Tuning a minibinder against a PIN family toxin

The starting design is an 89-residue minibinder that rests two helices against its target, a putative PIN family toxin from an Acidobacteriota toxin-antitoxin system. Every structure here is a model, and every binding outcome is computed from it, not measured.

Target sequence: MRLAVFDTNVIVSAGIKPDGVPARLLMDWVFEGQVQTVTCPSIIEEYREVARRPKFARYGFPPLWLEFLIEESLQLPDPRISWRQGPDPADIQFLTLAHISGAWLVTGNVRDFPEDIRQDVTVISPAGYLGHLIQG

Starting design: MTIEDVKIRLRLLAAMGRKFEEALREFQKRVEVTLDEEGRIVSFDAKTEEQLREGIRIGSHIDQLHELVGRFEKKLRRLKAEEARRNGQ

On helix 1, R9, L12, L13, M16 and F20 cover the target's L64, E67, F68, E71 and E72. On helix 2, R53 touches target A57, while H61 and Q64 hydrogen bond to the backbone of target P62, L64 and W65. Further along, L68 and F72 meet the target's hydrophobic M27, F31 and F68, and R71 and K75 pair with its acidic D28 and E32. Residues belong to the binder unless marked as the target's.

Trial 1. Q: R53 touches target A57, and F72 rests on target F68. R53L with F72Y would impair recognition. True? A: Not true; predicted recognition improves, and both changes carry forward. L53 touches target A57 and R58. Y72 keeps the old contact and adds packing and a backbone hydrogen bond with target F31. The tyrosine hydroxyl plausibly helps, though either change could be responsible.

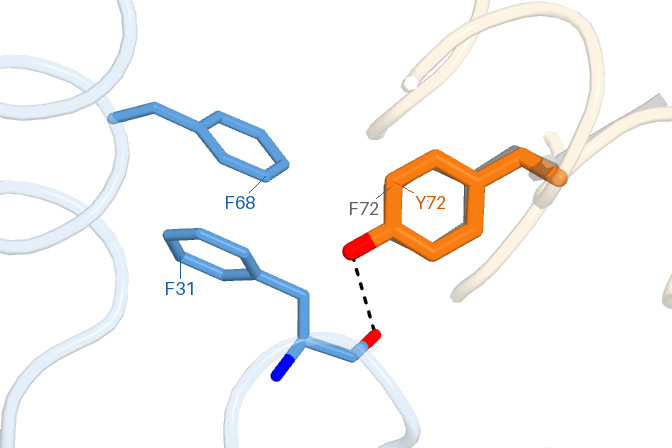
F72Y beside target F31 and F68, with the old side chain gray, the new one orange and target residues blue. These views use one predicted model apiece and draw its polar contacts as dashes; a bond that most other predictions lack is treated as absent in the text.

Trial 2. Q: H61 hydrogen bonds to the backbone of target P62 and leans on target L64. What's the verdict on H61K? A: Very unfavourable, with far weaker predicted binding. The model finds no reliable placement for the binder. A flexible lysine probably cannot replace a compact ring that bonds and packs at once.

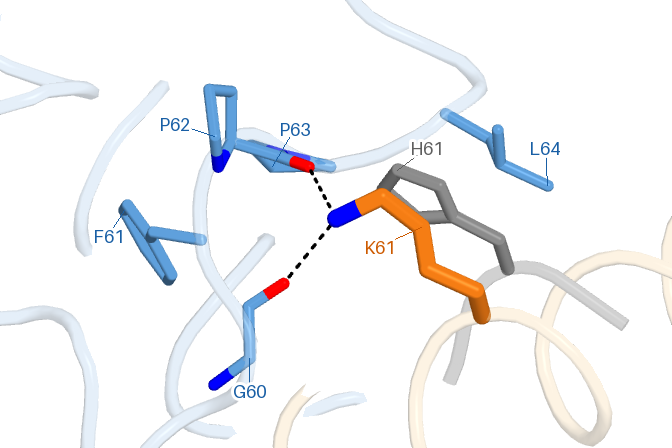
H61K beside target residues G60 to L64.

Trial 3. Q: L53 touches target A57 and R58, while Q64 lies against target P63 to W65 and makes backbone hydrogen bonds there. Does the L53K, Q64E variant retain less affinity than the best design so far? A: Yes, it is predicted to retain less. E64 keeps the glutamine's contacts, but K53 loses target R58, making the lysine the likelier cause.

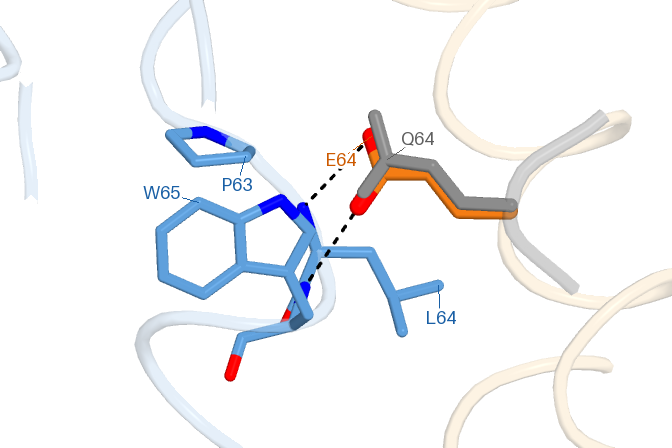
Q64E beside target P63, L64 and W65.

Trial 4. Q: Q64 bonds to the target backbone, and its neighbour L65 only grazes target L64. Q64Y with L65V would impair recognition. True? A: True, predicted recognition is severely impaired. No dependable pose emerges. Tyrosine may be too bulky to sit so near the backbone, although the valine could contribute.

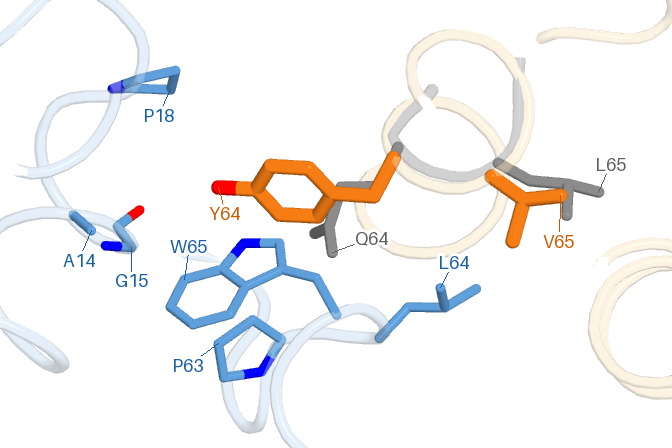
Q64Y and L65V laid onto the earlier design's pose, near target A14, G15, P18 and P63 to W65.

Trial 5. Q: Q64 holds the backbone of target L64 and W65, and K75 pairs with target E32. What's the verdict on Q64V with K75R? A: Strongly unfavourable: computed binding is much weaker. The binder's position becomes uncertain. Valine has no side-chain group for hydrogen bonding, a plausible cause, though its effect is not separated from the arginine's.

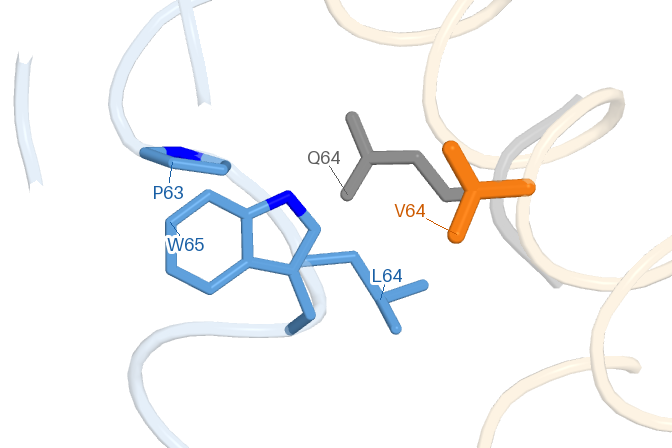
Q64V laid onto the earlier design's pose, beside target P63, L64 and W65.

Trial 6. Q: I8, on helix 1, has no steady contact with the target. Does the I8R variant retain less affinity than the best design so far? A: No, it is predicted to hold far more, and I8R is kept. R8 forms a salt bridge with target E72, while L12, L13 and M16 gain packing on target E71 or F68. The new charge pair seems to settle the helix against the target.

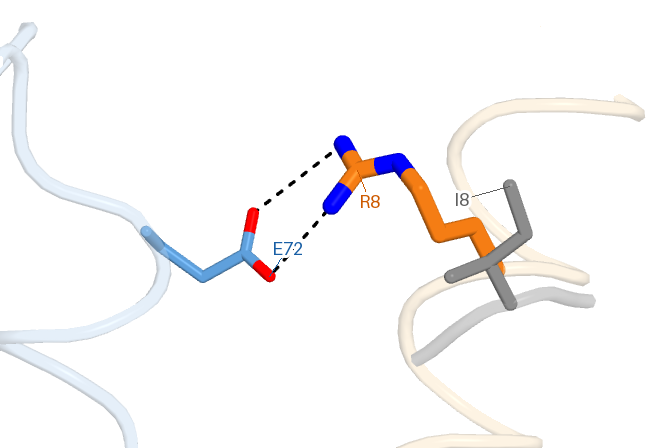
I8R beside target E72.

Trial 7. Q: On helix 2, I56 brushes target A57, R58 and G60, and L68 sits against target M27 and F31. I56Y with L68Y would impair recognition. True? A: True, and the predicted loss is large. Y56 finds no steady partner, and Y68 lies on target L64, W65 and F68 instead. Contacts shift elsewhere too, suggesting that the added bulk pushes the binder into a poorer position.

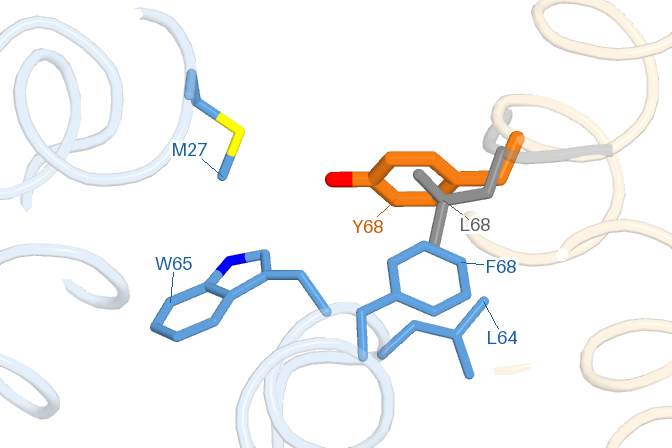
L68Y with target M27, L64, W65 and F68, the old binder laid onto the new pose.

Trial 8. Q: L53 touches target A57, and R57, one turn along, lies against target G60. What's the verdict on L53V with R57L? A: Unfavourable, with weaker modelled binding. V53 still reaches target A57, but L57 only skims the target loop from G60 to P62. Both replacements are shorter, so lost reach may be the cost.

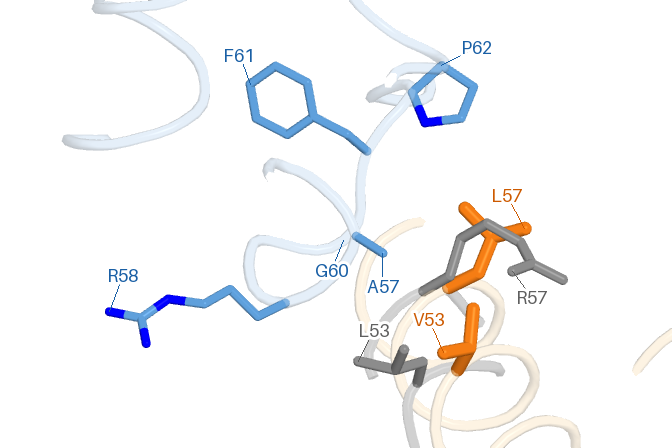
R57L and L53V beside target A57, R58 and G60 to P62.

Trial 9. Q: L53 rests on the small, nonpolar target A57. Does the L53Q variant retain less affinity than the best design so far? A: Yes, its expected affinity is lower. Q53 touches the same alanine, so the contacts do not explain the drop. Leucine's hydrophobic tip may simply suit that methyl group better than an amide does.

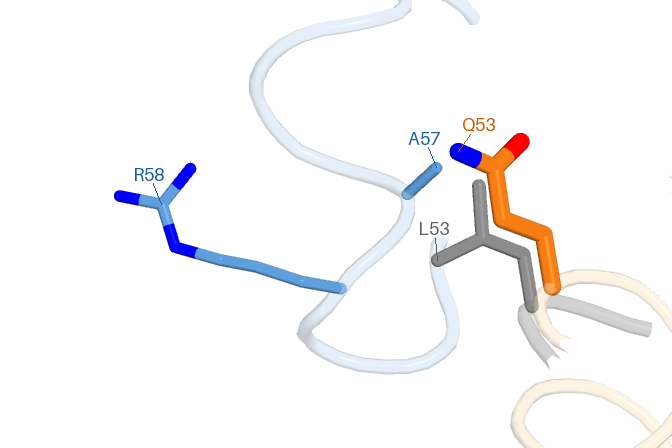
L53Q beside target A57 and R58.

Trial 10. Q: F20 touches target L64, and L68 covers target M27 and F31. F20Y with L68R would impair recognition. True? A: True, modelled recognition falls sharply. There is no trustworthy pose to inspect. Putting a charge on a hydrophobic patch is the likely problem, but F20Y may share the blame.

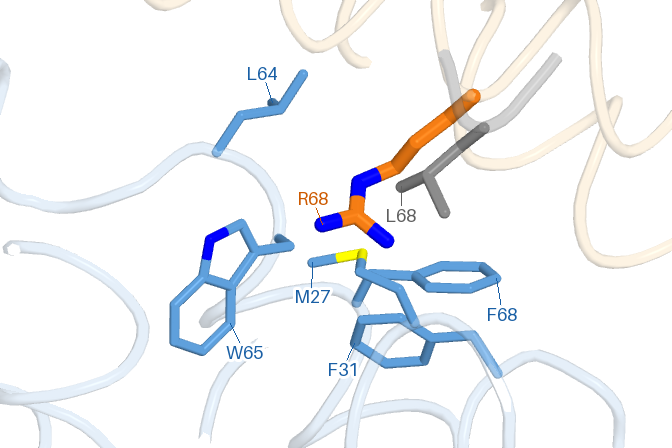
L68R among target M27, F31, L64, W65 and F68.

Trial 11. Q: On helix 2, E67 leans on target M27, and K75 forms a salt bridge with target E32. What's the verdict on E67G with K75R? A: Unfavourable: binding is predicted to weaken. R75 keeps the salt bridge, while G67 loses its hold on the methionine. Glycine also tends to loosen helices, so it is the stronger suspect.

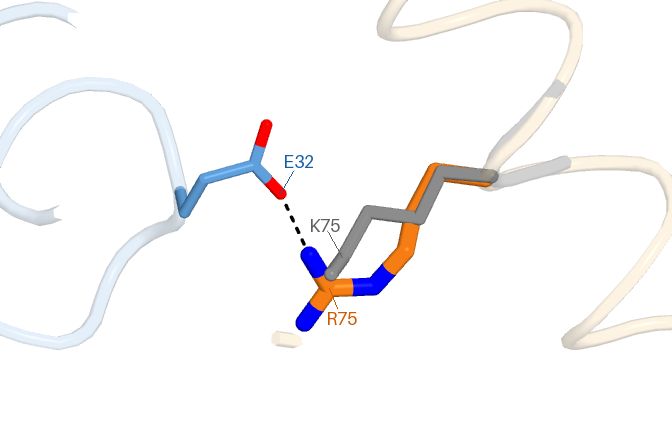
K75R beside target E32.

Trial 12. Q: R9 bonds to the backbone of target F31, lies across target F68 and pairs with target E72. Does the R9Y variant retain less affinity than the best design so far? A: Yes, far less by prediction. The model cannot place the binder with confidence. Tyrosine lacks the charge for the salt bridge, and its rigid ring may fit poorly where a flexible chain lay.

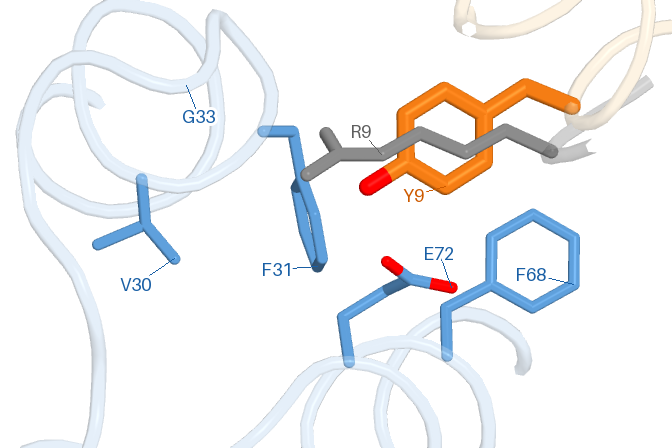
R9Y beside target V30, F31, G33, F68 and E72.

Trial 13. Q: Q64 nestles against target P63 to W65, hydrogen bonding to the backbone. Q64E alone would impair recognition. True? A: Not true; predicted recognition stays about steady, and Q64 remains. E64 makes the same contacts, probably because both side chains can accept hydrogen bonds from backbone NH groups. This also points to L53K as the trouble in trial 3.

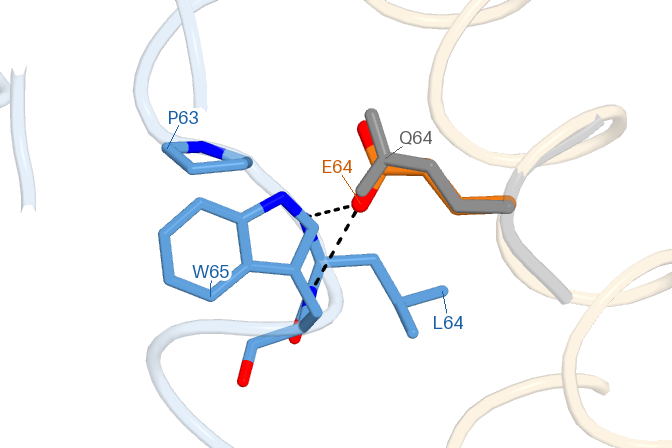
Q64E against target P63, L64 and W65.

Trial 14. Q: R57 touches target G60, while H61 bonds to target P62 and rests on target P63 and L64. What's the verdict on R57K with H61K? A: Very unfavourable, with much weaker computed binding. K57 only grazes the loop. K61 bonds to the backbone of target G60 and P62 but loses target P63, suggesting that an extra hydrogen bond cannot make up for the ring's fit.

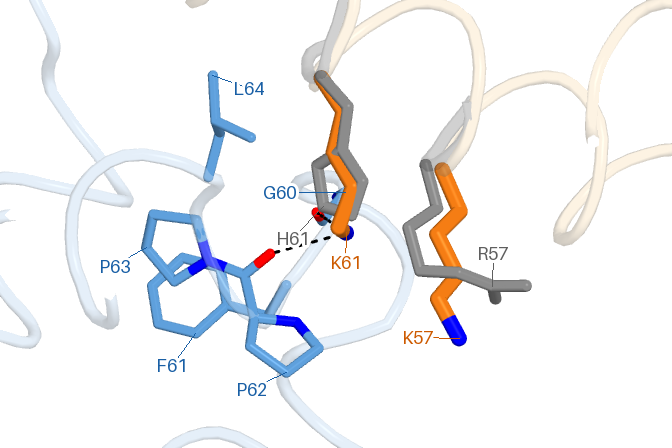
H61K and R57K beside target residues G60 to L64.

Trial 15. Q: R57 and H61 line the target stretch from G60 to L64. Does the R57Y, H61R variant retain less affinity than the best design so far? A: Yes, it is expected to retain far less. Y57 hardly meets the loop. R61 keeps the bond to target P62 but loses target P63, and Q64 loses its bond to target W65. A long side chain at position 61 may unsettle this area, though both changes could matter.

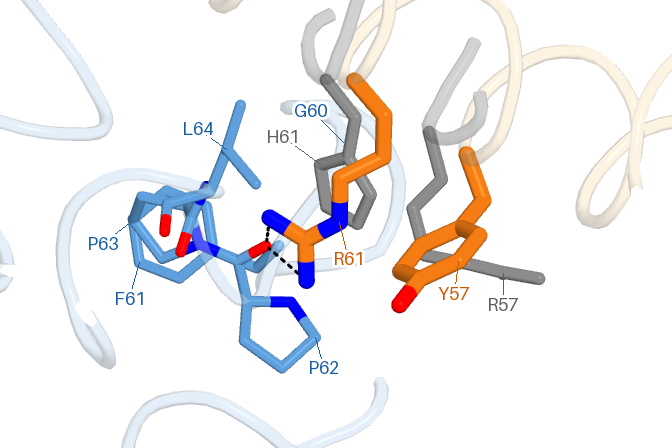
H61R and R57Y beside target residues G60 to L64.

Trial 16. Q: L12 lies on target F68 and E71, and H61 on target P62 to L64. L12R with H61K would impair recognition. True? A: True, predicted recognition is greatly impaired. R12 gains a salt bridge with target E71, but R8 loses its own with target E72, and K61 again misses target P63. Given trial 2, H61K could account for the drop by itself.

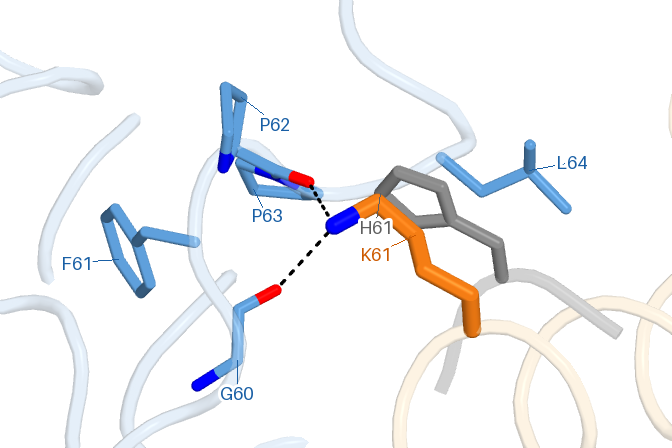
H61K against target residues G60 to L64.

Trial 17. Q: F20 rests on target L64, and R57 on target G60. What's the verdict on F20V with R57K? A: Favourable: predicted binding improves, and both changes are kept. K57 still touches target G60, while V20 only brushes target L64. These contacts do not explain the gain, and neither change can be credited alone.

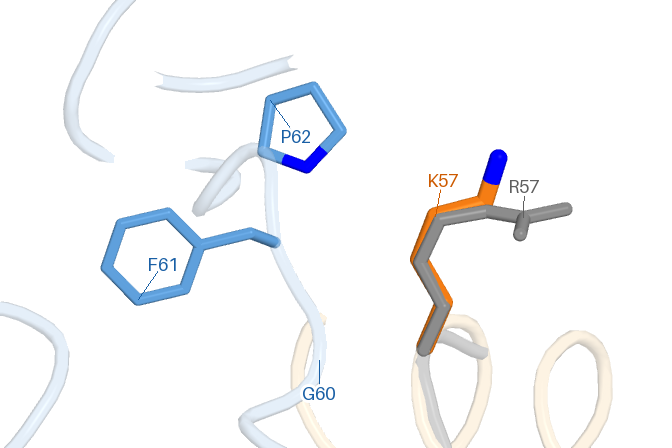
R57K beside target G60, F61 and P62.

Trial 18. Q: R9 pairs with target E72, and L68 covers target M27 and F31. Does the R9E, L68E variant retain less affinity than the best design so far? A: Yes, its computed affinity is far lower. No convincing pose appears. One glutamate would face another acid and the other a hydrophobic patch, so either could be damaging.

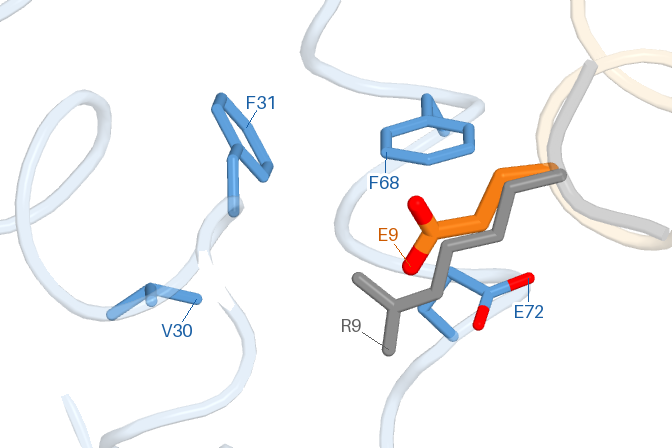
R9E beside target V30, F31, F68 and E72.

Trial 19. Q: R9 contacts target F31, F68 and E72, and Q64 contacts target P63 to W65. R9K with Q64D would impair recognition. True? A: Not true; modelled recognition is about unchanged, and neither change is carried forward. K9 loses the backbone bond to target F31 but keeps the salt bridge. D64 loses target P63 and the bond to target W65, yet still bonds to target L64. Each seems to preserve enough of the old chemistry.

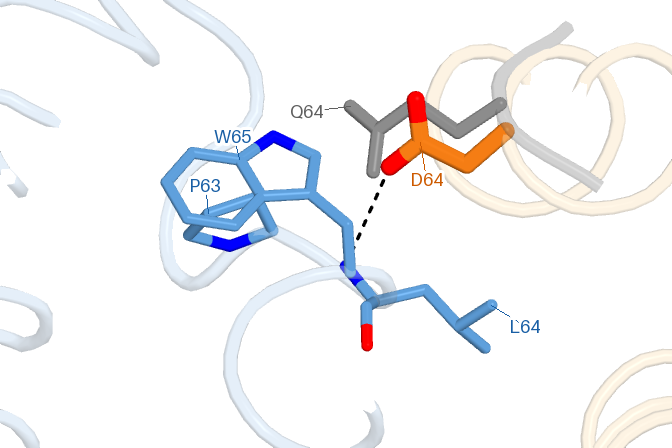
Q64D beside target P63, L64 and W65.

The best design overall comes from trial 17 and carries I8R, F20V, R53L, R57K and F72Y. It is predicted to bind far better than the start, with a confidently modelled interface.

Final design: MTIEDVKRRLRLLAAMGRKVEEALREFQKRVEVTLDEEGRIVSFDAKTEEQLLEGIKIGSHIDQLHELVGRYEKKLRRLKAEEARRNGQ

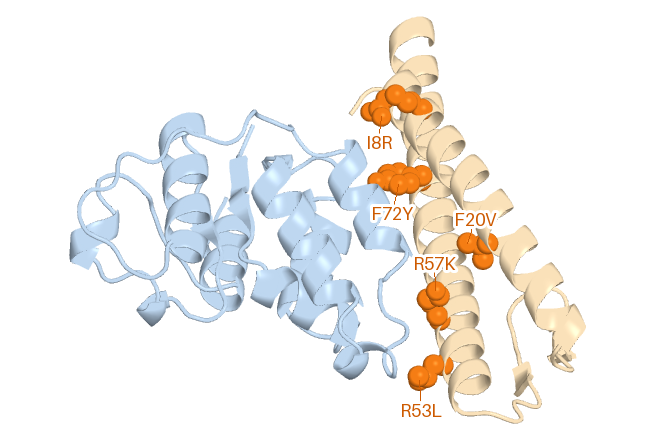
The final complex, with the target pale blue, the binder pale orange and side chains that differ from the start as orange spheres.

So what does this target want? The predictions favour hydrophobic packing bordered by positive charge. L12, L13, M16, L68 and Y72 cover the target's M27, F31, L64 and F68, with Y72 adding a backbone hydrogen bond. R8 and R9 pair with target E72, while R71 and K75 meet target D28 and E32. Arginine at position 8 is the clearest single gain, and lysine appears tolerable at 9.

Along the target's exposed backbone, the predictions favour histidine at binder position 61 and a hydrogen bond acceptor at 64, such as glutamine, glutamate or apparently aspartate. Nearby, they prefer leucine at 53 and lysine or arginine at 57. They argue against lysine at 61, tyrosine at 9 and glutamine at 53. On the less certain evidence of paired changes, they also discourage arginine at 61, an acid at 9, tyrosine or valine at 64, glycine at 67, and a charge or bulky ring at 68.